# Redesigning a nanobody for an MPN domain protein, mutation by mutation

Our target was an MPN domain-containing protein from Gammaproteobacteria, and our binder was a nanobody. Every structure and every verdict on binding in this talk was computed; none was measured at the bench.

Target sequence: MNLLRPRIALLEYEVFMVVFLDSQHKVIAIEEMFRGSISSASVYPREVAKAVLMHNAVAVIFAHNHPSGQTDPSLADKDITHALMNALSLFDVRVLDHFIFGAGPTVSMAERGML

Starting nanobody sequence: QVQLQESGGGLVQAGGSLRLSCAASGSIETVLLMGWYRQAPGKEREFVAGILYGGSTNYADSVKGRFTISRDNAKNTVYLQMNSLKPEDTAVYYCAVLALIIRRGPGGGFSIEQYWGQGTQVTVSS

Predicted starting complex, target first:
């Protein structure tokens, strides 16, 4: 039997989402922060930090997709995650995870030891 | 456990309209992304439309201008208004969501999970 797994590319472009959490880990807000290729040139830690302070968040979760559907984190994903962690650490805001979703199972960068 | 319930499918003549609904229920902290896929006989499942929590939308080129996606965050429900239907729109339409799950108790944590509905048939006769 030829089993073709469905591809879940819910978006035709890359989107970078931030989930903002309070001290009780309740979701305060969810924002689509960036569109297009996710890189240091398109994701701005300054804008994420501004949003964190605006929401009074103490923790965040990042999530983004790859339009190809593959969910292995790229070097660029790792680089931008670390840049955001460094920026937010100045405000004592914790990055709890970065999820990559696509056609297969969602990947947690924290579970892979990449944070 | 998350469950998706689609409704609103059926038989319609070309040029007609249908409105699909999908309600997500169960142990959901929030739904980040909701959307619709379709699968015609003998073809791969293809993206139709998606909508983010904040309302940003995306459409497949083949449906742009004819279909409109919307969501009700309070009800965790997504809608697909399908206008100017064509025979090539005939397919089983599947609801899909990306949900944030926050687990309580020992071994708690966060996860983001994808869920699919069981599908609803849309048939467009010429």
């Amino acid at each position: 039997m030829n089993l073709l797994r469905p591809r879940i590319a819910l978006l035709e472009y890359e989107v970078f989402m931030v989930v903002f959490l309070d001290s009780q880990h309740k979701v305060i807000a969810i924002e689509e922060m960036f569109r297009g290729s996710i890189s240091s040139a398109s994701v701005y830690p300054r804008e994420v930090a501004k949003a964190v302070l605006m929401h009074n968040a103490v923790a965040v979760i990042f999530a983004h997709n790859h339009p190809s559907g593959q969910t292995d984190p790229s070097l660029a994903d790792k680089d931008i995650t670390h840049a955001l962690m460094n920026a937010l650490s100045l405000f004592d805001v914790r990055v709890l995870d970065h999820f990559i979703f696509g056609a297969g199972p969602t990947v947690s960068m924290a579970e892979r030891g990449m944070l | 456990q998350v469950q998706l319930q689609e409704s609103g499918g059926g038989l319609v003549q070309a040029g007609g309209s249908l409105r699909l609904s999908c309600a997500a229920s169960g142990s959901i902290e929030t739904v980040l992304l909701m959307g619709w896929y379709r699968q015609a006989p003998g073809k791969e499942r293809e993206f139709v439309a998606g909508i983010l929590y904040g309302g940003s939308t995306n459409y497949a080129d083949s449906v742009k201008g004819r279909f409109t996606i919307s969501r009700d965050n309070a009800k965790n429900t997504v809608y697909l208004q399908m206008n100017s239907l064509k025979p090539e729109d005939t397919a089983v339409y599947y609801c899909a969501v990306l949900a944030l799950i926050i687990r309580r108790g020992p071994g708690g944590g966060f996860s983001i999970e994808q869920y699919w509905g069981q599908g609803t048939q849309v048939t467009v006769s010429s």

## The site

Numbering ran straight along each chain. The target offered a largely greasy surface: Ile8, Leu10 and Leu11 in one loop, Met17, Val19, Leu21, Ile30 and Ile61 on strands, and Phe99 and Phe101 on another strand. Polar features sat among them, notably Glu32, His25 and exposed backbone around Thr106.

In the starting model, CDR1 and CDR2 covered Leu10, Ile30 and Glu32, while CDR3 reached Leu21, Ile61 and the two phenylalanines. Each step below altered the working design, and you can guess each outcome before hearing it.

## Phe110Tyr + Ile112Thr

Both mutations sat in CDR3. The binder's Phe110 had packed against Leu21, His25 and Ile61. Ile112 had covered Phe99, and its backbone had hydrogen-bonded to Thr106.

In the Phe110Tyr + Ile112Thr variant, recognition of the target was predicted to be far poorer, so the starting design stayed in place. Tyr110 kept its predecessor's neighbours, adding Leu96 and a hydrogen bond to His25, and Thr112 still touched Phe99, but the pose shifted. Perhaps the two added hydroxyls suited these mostly greasy surroundings badly.

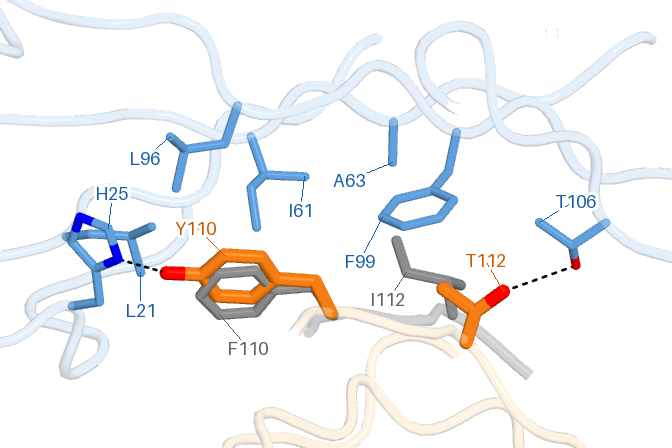
Phe110Tyr + Ile112Thr, with the old side chains gray, the new ones orange, and target residues Leu21, His25, Ile61, Ala63, Leu96, Phe99 and Thr106 blue. The close-ups each come from a single predicted structure, whose polar contacts are dashed; some don't hold up in repeat predictions, and the text doesn't count them.

## Leu32Met + Ala96Ile + Ile112Trp

In CDR1, Leu32 had packed on the target's Ile30. In CDR3, Ala96 had only grazed Leu10, and Ile112 had covered Phe99.

Here we examined all three mutations together. Binding to the target was predicted to be strongly diminished, and the working design was unchanged. The model settled on no reliable pose, so there were no new contacts to read. Tryptophan is much bulkier than isoleucine, which may have been too much at 112, but the other two mutations could have contributed.

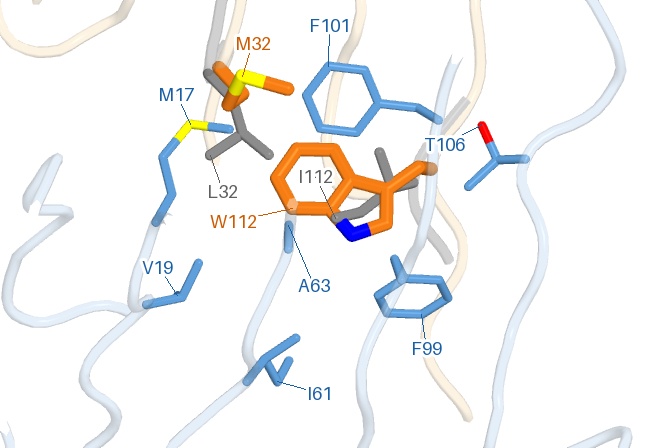
Leu32Met and Ile112Trp beside target residues Met17, Val19, Ile61, Ala63, Phe99, Phe101 and Thr106.

## Leu33Ile + Ile112Tyr

Leu33, in CDR1, had packed on the target's Leu10 and Leu11. Ile112 again started from its place on Phe99, with the backbone bond to Thr106.

In terms of binding the target, this pair was predicted to make the binder far inferior to the running best, and we did not carry it forward. Again the pose could not be trusted. Leu33Ile was a mild change in chemistry, whereas Ile112Tyr brought in a larger, more polar ring; that is a plausible cause, not an isolated one.

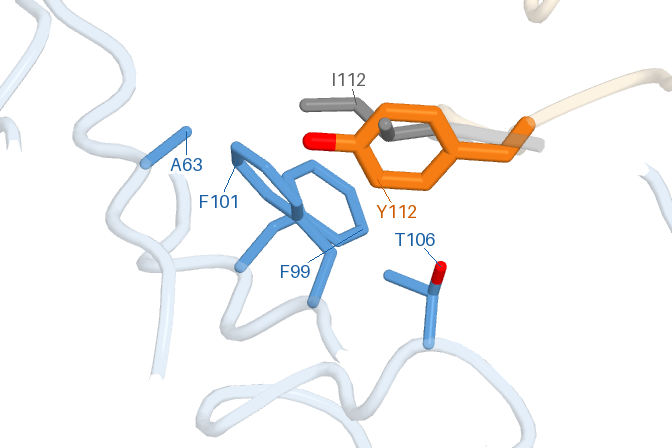
Ile112Tyr beside target residues Ala63, Phe99, Phe101 and Thr106.

## Gly50Asp + Tyr53Pro

Both positions lay in CDR2. Gly50 had come just within reach of the target's Leu10, and Tyr53 had laid its ring on Ile30.

In the Gly50Asp + Tyr53Pro variant, recognition of the target was predicted to be much poorer, and the starting design remained the reference. No dependable pose emerged. A charged aspartate facing a greasy leucine was probably unwelcome, though the loss of the tyrosine ring could matter just as much.

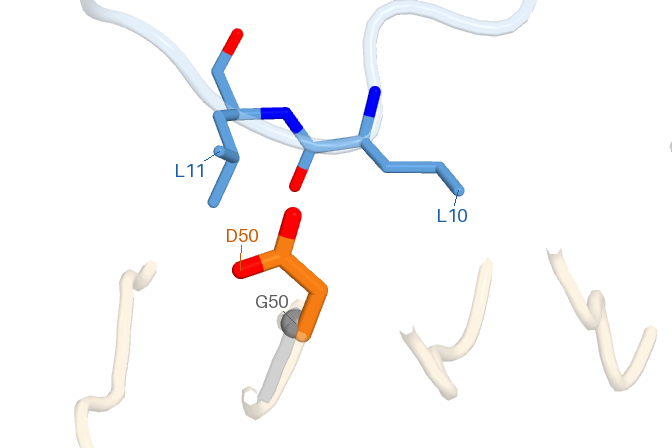
Gly50Asp, laid onto the earlier design's pose, beside target residues Leu10 and Leu11.

## Glu29Gln + Ile112Val + Tyr115Val

Glu29, in CDR1, had made only slight contact with the target's Val27. Ile112 had packed on Phe99, and Tyr115, late in CDR3, had no steady contact with the target.

Here the three were examined as a set. Binding to the target was predicted to be enhanced, and this variant became the working design. Gln29 now packed on Val27, and Val112 held Phe99 while also touching Thr106. Valine kept the greasy character of isoleucine in a smaller side chain, which may explain why it was accepted. The contacts did not show which mutation brought the gain.

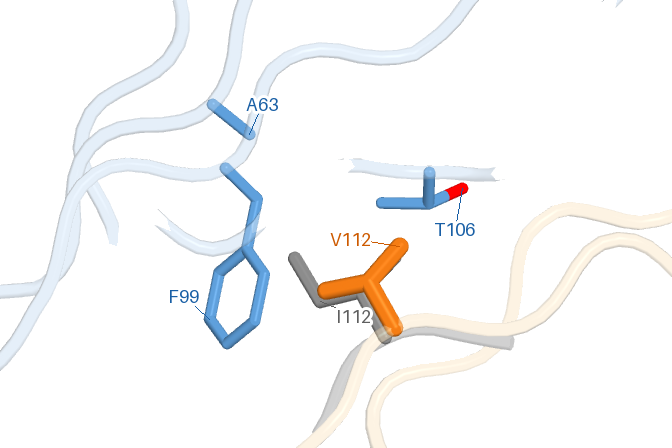
Ile112Val beside target residues Ala63, Phe99 and Thr106.

## Leu33Tyr + Leu52Asn

In the new working design, Leu33 packed on the target's Leu10, Leu11 and Phe101. Leu52, in CDR2, lay against Leu11 and Glu32.

In terms of binding the target, Leu33Tyr + Leu52Asn was predicted to make the binder superior to the running best, and we kept both. Tyr33 still packed on Leu10 and Leu11 and hydrogen-bonded to the backbone of Leu10. Asn52 hydrogen-bonded to Glu32, although Ser56 gave up its own bond there. The likely advantage was that both new side chains could make polar bonds that leucine cannot.

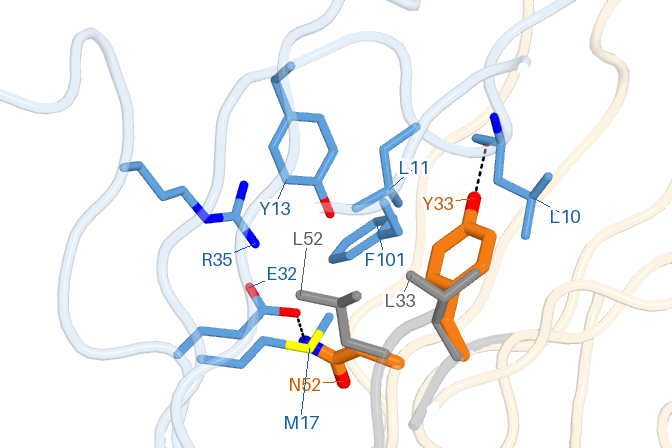
Leu33Tyr and Leu52Asn beside target residues Leu10, Leu11, Tyr13, Met17, Glu32, Arg35 and Phe101.

## Leu100Gly + Ser111Asp

Within CDR3, Leu100 had packed on the target's Ile61, while Ser111 had sat at the margin of Phe99.

In the Leu100Gly + Ser111Asp variant, recognition of the target was predicted to be far poorer, and the working design stood. The model gave no pose worth interpreting. Glycine has no side chain to cover Ile61, which may have hurt, but Ser111Asp also introduced a charge, and the two were not separated.

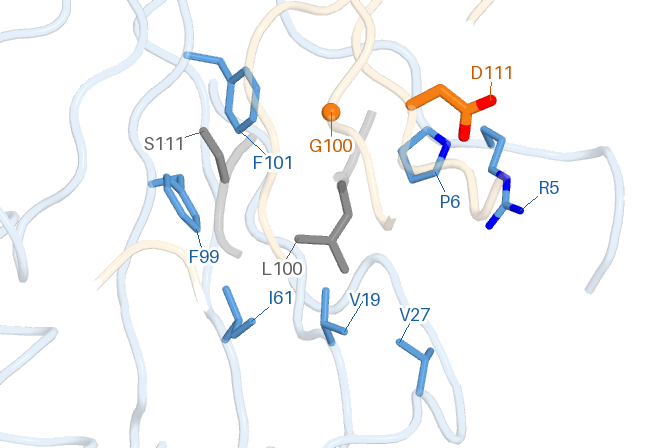
Leu100Gly and Ser111Asp beside target residues Arg5, Pro6, Val19, Val27, Ile61, Phe99 and Phe101.

## Phe110Pro + Val112Ile

Phe110 was now packing on the target's His25, Ile61 and Leu96. Val112 covered Phe99, with its backbone bonded to Thr106.

Here Phe110Pro + Val112Ile was examined. Binding to the target was predicted to be about unaffected, and we left the working design as it was. Pro110 rested on Ile61 and Phe99, and Ile112 on Phe99 and Thr106, while a salt bridge from the binder's Arg103 to Glu111 disappeared. Both replacements were nonpolar, which probably helped the greasy contacts survive.

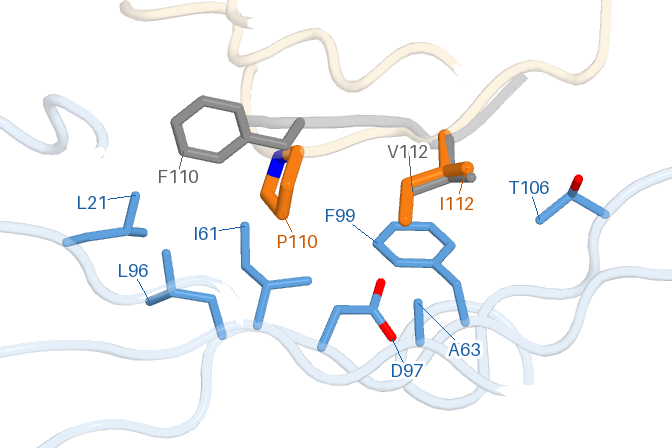
Phe110Pro and Val112Ile beside target residues Leu21, Ile61, Ala63, Leu96, Asp97, Phe99 and Thr106.

## Gln29Leu + Asn52His

Gln29 had packed on the target's Val27, and Asn52 had held Glu32 through a hydrogen bond.

In terms of binding the target, this pair was predicted to make the binder far inferior to the running best, so it was dropped. Leu29 kept Val27, but His52 moved to Leu11 and lost Glu32. The pose shifted too, with Tyr37 trading the backbone of Leu10 for that of Arg7. Losing the polar bond to Glu32 was a likely part of the cost.

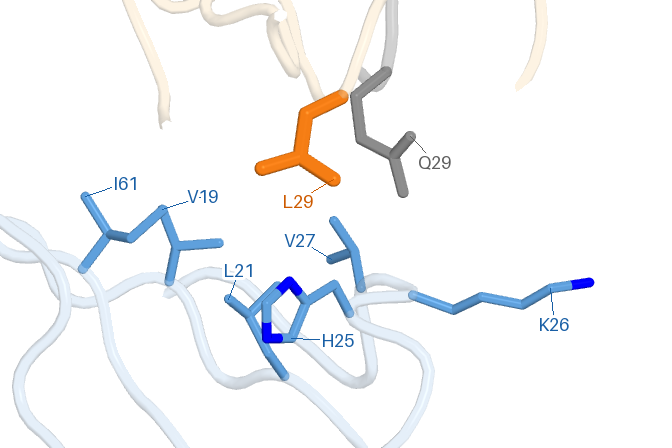
Gln29Leu beside target residues Val19, Leu21, His25, Lys26, Val27 and Ile61.

## Leu32Met + Phe110Leu

Leu32 had packed on the target's Met17 and Ile30, and Phe110 on His25, Ile61 and Leu96.

In the Leu32Met + Phe110Leu variant, recognition of the target was predicted to be better, and it became the working design. Met32 packed on Val19 and Ile30, and Leu110 on Leu21 and Ile61. Nearby, the unchanged Gln29 gained hydrogen bonds to the backbone of His25 and Val27. Leucine's smaller, flexible side chain may have suited its aliphatic neighbours, though the two mutations were never tested apart.

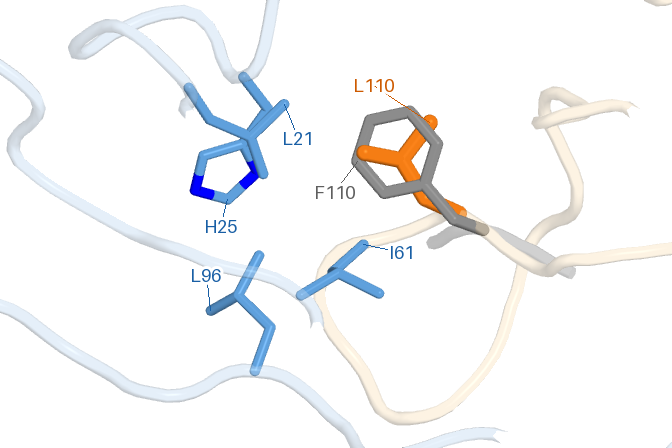
Phe110Leu beside target residues Leu21, His25, Ile61 and Leu96.

## Asn58Arg + Ser111Lys + Val112Tyr

Asn58, in CDR2, had skimmed the target's Tyr13. Ser111 and Val112 had both packed on Phe99.

Here the trio was examined. Binding to the target was predicted to be greatly diminished, and nothing was carried forward. Arg58 packed on Tyr13, Lys111 stayed on Phe99, and Tyr112 touched Ala63, Phe99 and Thr106, so local contact was not lacking. Yet Gln29 lost its bonds to His25 and Val27. The added bulk and charge may have disturbed the fit.

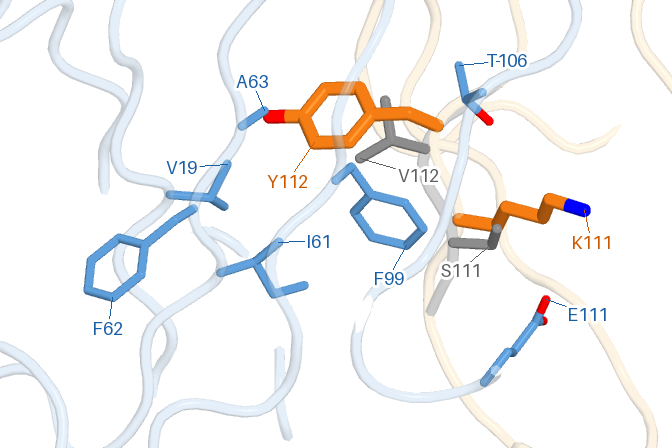
Val112Tyr and Ser111Lys beside target residues Val19, Ile61, Phe62, Ala63, Phe99, Thr106 and Glu111.

## Leu100Lys + Ser111Asn

Leu100 had lightly touched the target's Val19, Val27 and Ile61, while Ser111 had packed on Phe99.

In terms of binding the target, Leu100Lys + Ser111Asn was predicted to make the binder far inferior to the running best, and we set it aside. The binder took up a different pose, with Lys100 on Phe101 and Asn111 without steady contact. A charged lysine was probably a poor replacement for leucine in that greasy neighbourhood.

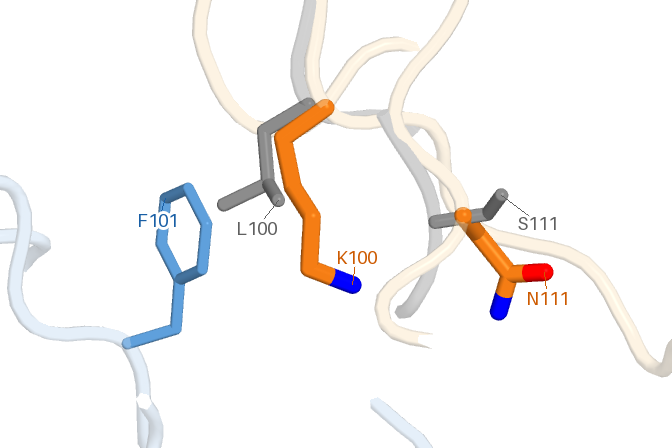
Leu100Lys and Ser111Asn, with the old binder laid onto the new pose, beside target residue Phe101.

## Tyr33Arg + Ser111Pro

Tyr33 had packed on the target's Leu10 and Leu11, and Ser111 on Phe99.

In the Tyr33Arg + Ser111Pro variant, recognition of the target was predicted to be far poorer, and the working design held. Arg33 found no steady partner, and Pro111 scarcely reached Phe99. Gln29 also lost its bond to Val27. Arginine's charge was likely a poor match for the two leucines that the tyrosine ring had covered.

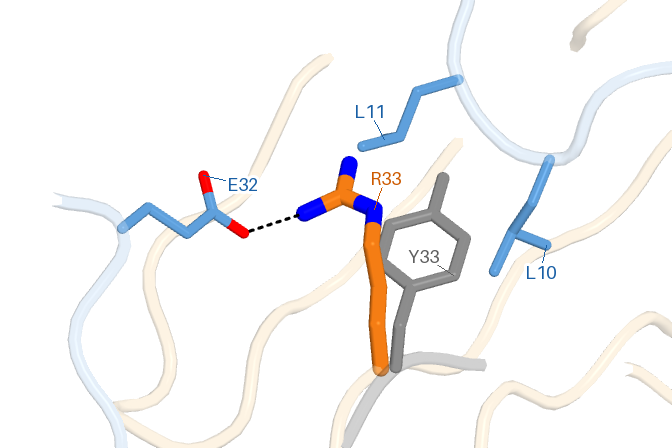
Tyr33Arg beside target residues Leu10, Leu11 and Glu32.

## Ala96Asp + Gly108Arg + Leu110Phe

All three lay in CDR3. Ala96 had just met the target's Leu10, Gly108 had bonded through its backbone to His25, and Leu110 had packed on Leu21 and Ile61.

Here the three were examined together. Binding to the target was predicted to be sharply diminished, and the working design was retained. Asp96 landed on Ile8, Arg108 touched nothing steadily, and Phe110 returned to His25, Ile61 and Leu96 as the pose shifted. The lost backbone bond at 108 probably contributed.

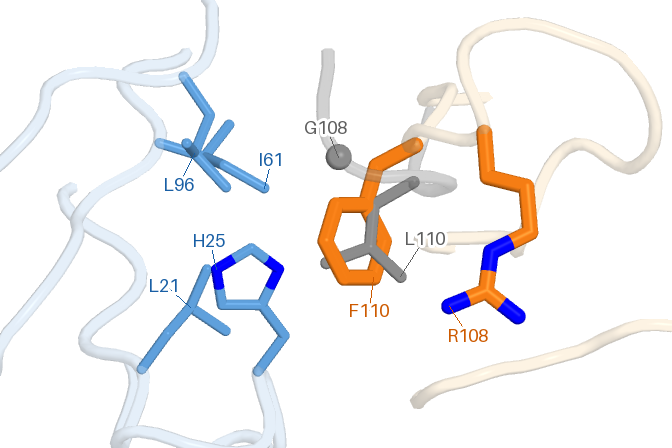
Leu110Phe and Gly108Arg beside target residues Leu21, His25, Ile61 and Leu96.

## Tyr53Gly + Leu110Arg + Val112Pro

Tyr53 had packed on the target's Ala29 and Ile30, Leu110 on Leu21 and Ile61, and Val112 on Phe99.

In terms of binding the target, this combination was predicted to make the binder far inferior to the running best, and it went no further. The pose was a different one. Gly53 bonded through its backbone to Asp97, Arg110 reached Phe101 and the backbone of Gly102, and Pro112 sat among Met17, Val19 and Ile30. Replacing greasy Leu110 with a charged arginine may have helped drive the move.

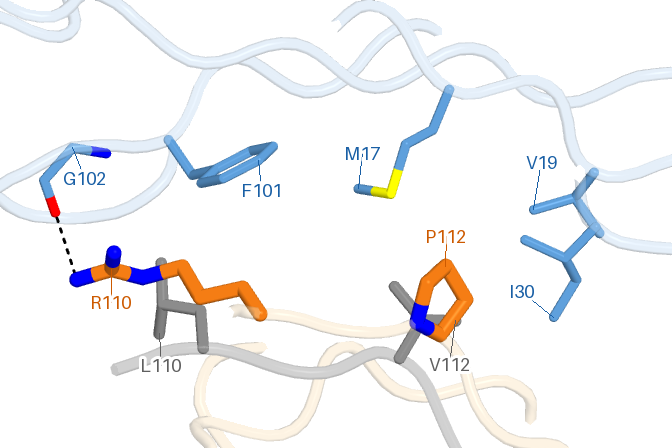
Leu110Arg and Val112Pro, with the old binder laid onto the new pose, beside target residues Met17, Val19, Ile30, Phe101 and Gly102.

## Tyr33Glu + Leu110Phe + Val112Ile

Tyr33 had covered the target's Leu10 and Leu11, Leu110 had packed on Leu21 and Ile61, and Val112 on Phe99.

In the Tyr33Glu + Leu110Phe + Val112Ile variant, recognition of the target was predicted to be far poorer, and the working design stayed. Phe110 packed on His25 and Ile61, and Ile112 kept both Phe99 and the backbone bond to Thr106. Glu33, however, moved to Met17, close to the target's Glu32. Repulsion between those like charges was the likeliest problem.

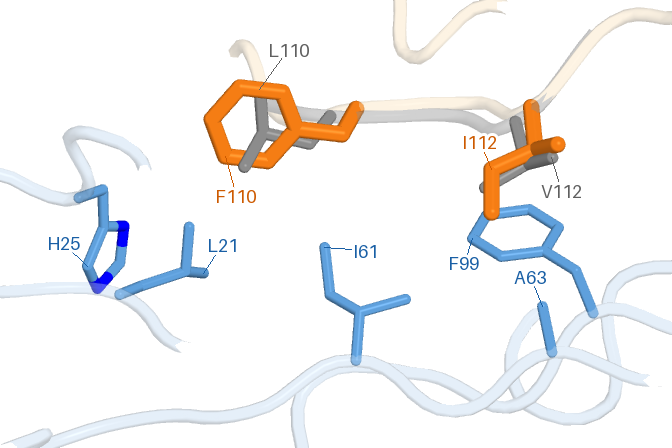
Leu110Phe and Val112Ile beside target residues Leu21, His25, Ile61, Ala63 and Phe99.

## Leu98Asp + Gly108Val

Leu98, in CDR3, had packed on the target's Leu10, Met17 and Phe101. Gly108 had kept its backbone bond to His25.

Here Leu98Asp + Gly108Val was examined. Binding to the target was predicted to be severely diminished, and the working design was kept. No trustworthy pose came back. A charged aspartate in place of leucine among three greasy residues was a probable cause, with Gly108Val a possible accomplice.

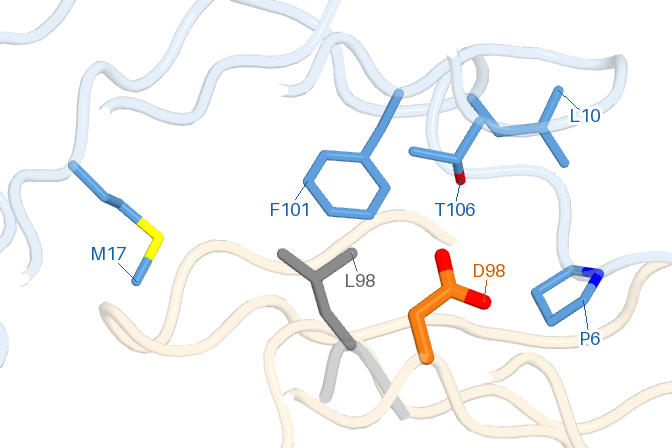
Leu98Asp beside target residues Pro6, Leu10, Met17, Phe101 and Thr106.

## The best design

The overall best was the design established by Leu32Met + Phe110Leu, which also carried Glu29Gln, Leu33Tyr, Leu52Asn, Ile112Val and Tyr115Val. It was predicted to bind far better than the start, with a confidently modelled interface.

Best nanobody sequence: QVQLQESGGGLVQAGGSLRLSCAASGSIQTVMYMGWYRQAPGKEREFVAGINYGGSTNYADSVKGRFTISRDNAKNTVYLQMNSLKPEDTAVYYCAVLALIIRRGPGGGLSVEQVWGQGTQVTVSS

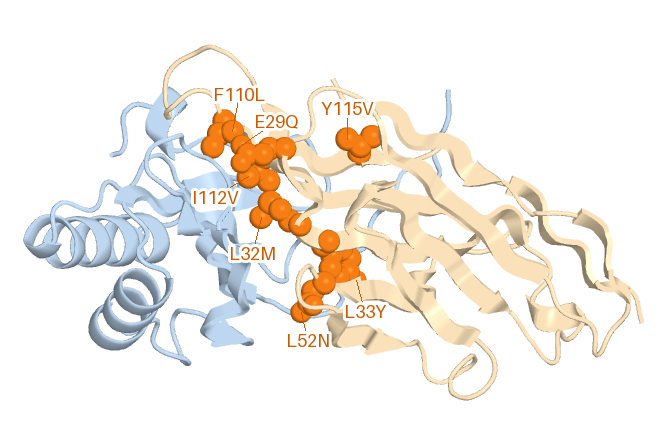
The whole complex, with the target pale blue, the binder pale orange, and the side chains that differ from the start shown as orange spheres.

## What this target wants from a binder

The predictions favored greasy CDR3 side chains where the target is greasy. Leu98 covered Leu10, Met17 and Phe101, and aspartate there fared badly. At 110, leucine appeared in the best design and proline was tolerated in one pairing, while arginine came with a large predicted loss. At 112, valine or isoleucine on Phe99 looked suitable; threonine, tyrosine, tryptophan and proline all appeared in failing combinations.

CDR1 and CDR2 called for a mixture. Tyr33 paired its ring with Leu10 and Leu11, and both charged replacements did poorly. Asn52 offered Glu32 a polar partner. Gln29 reached the backbone of His25 and Val27, and Met32 packed on Val19 and Ile30. Tyr53 on Ile30 was best left alone, since proline and glycine both accompanied large losses.

Small residues deserved respect too. Gly108 supplied a backbone bond to His25, and every variant that replaced it, or Ser111 beside Phe99, was predicted to be far worse.

The main things to avoid were charges against the greasy patches, acidic groups near Glu32, and large rings at 112. These lessons remain tentative, because every step changed at least two residues at once and no mutation was judged alone.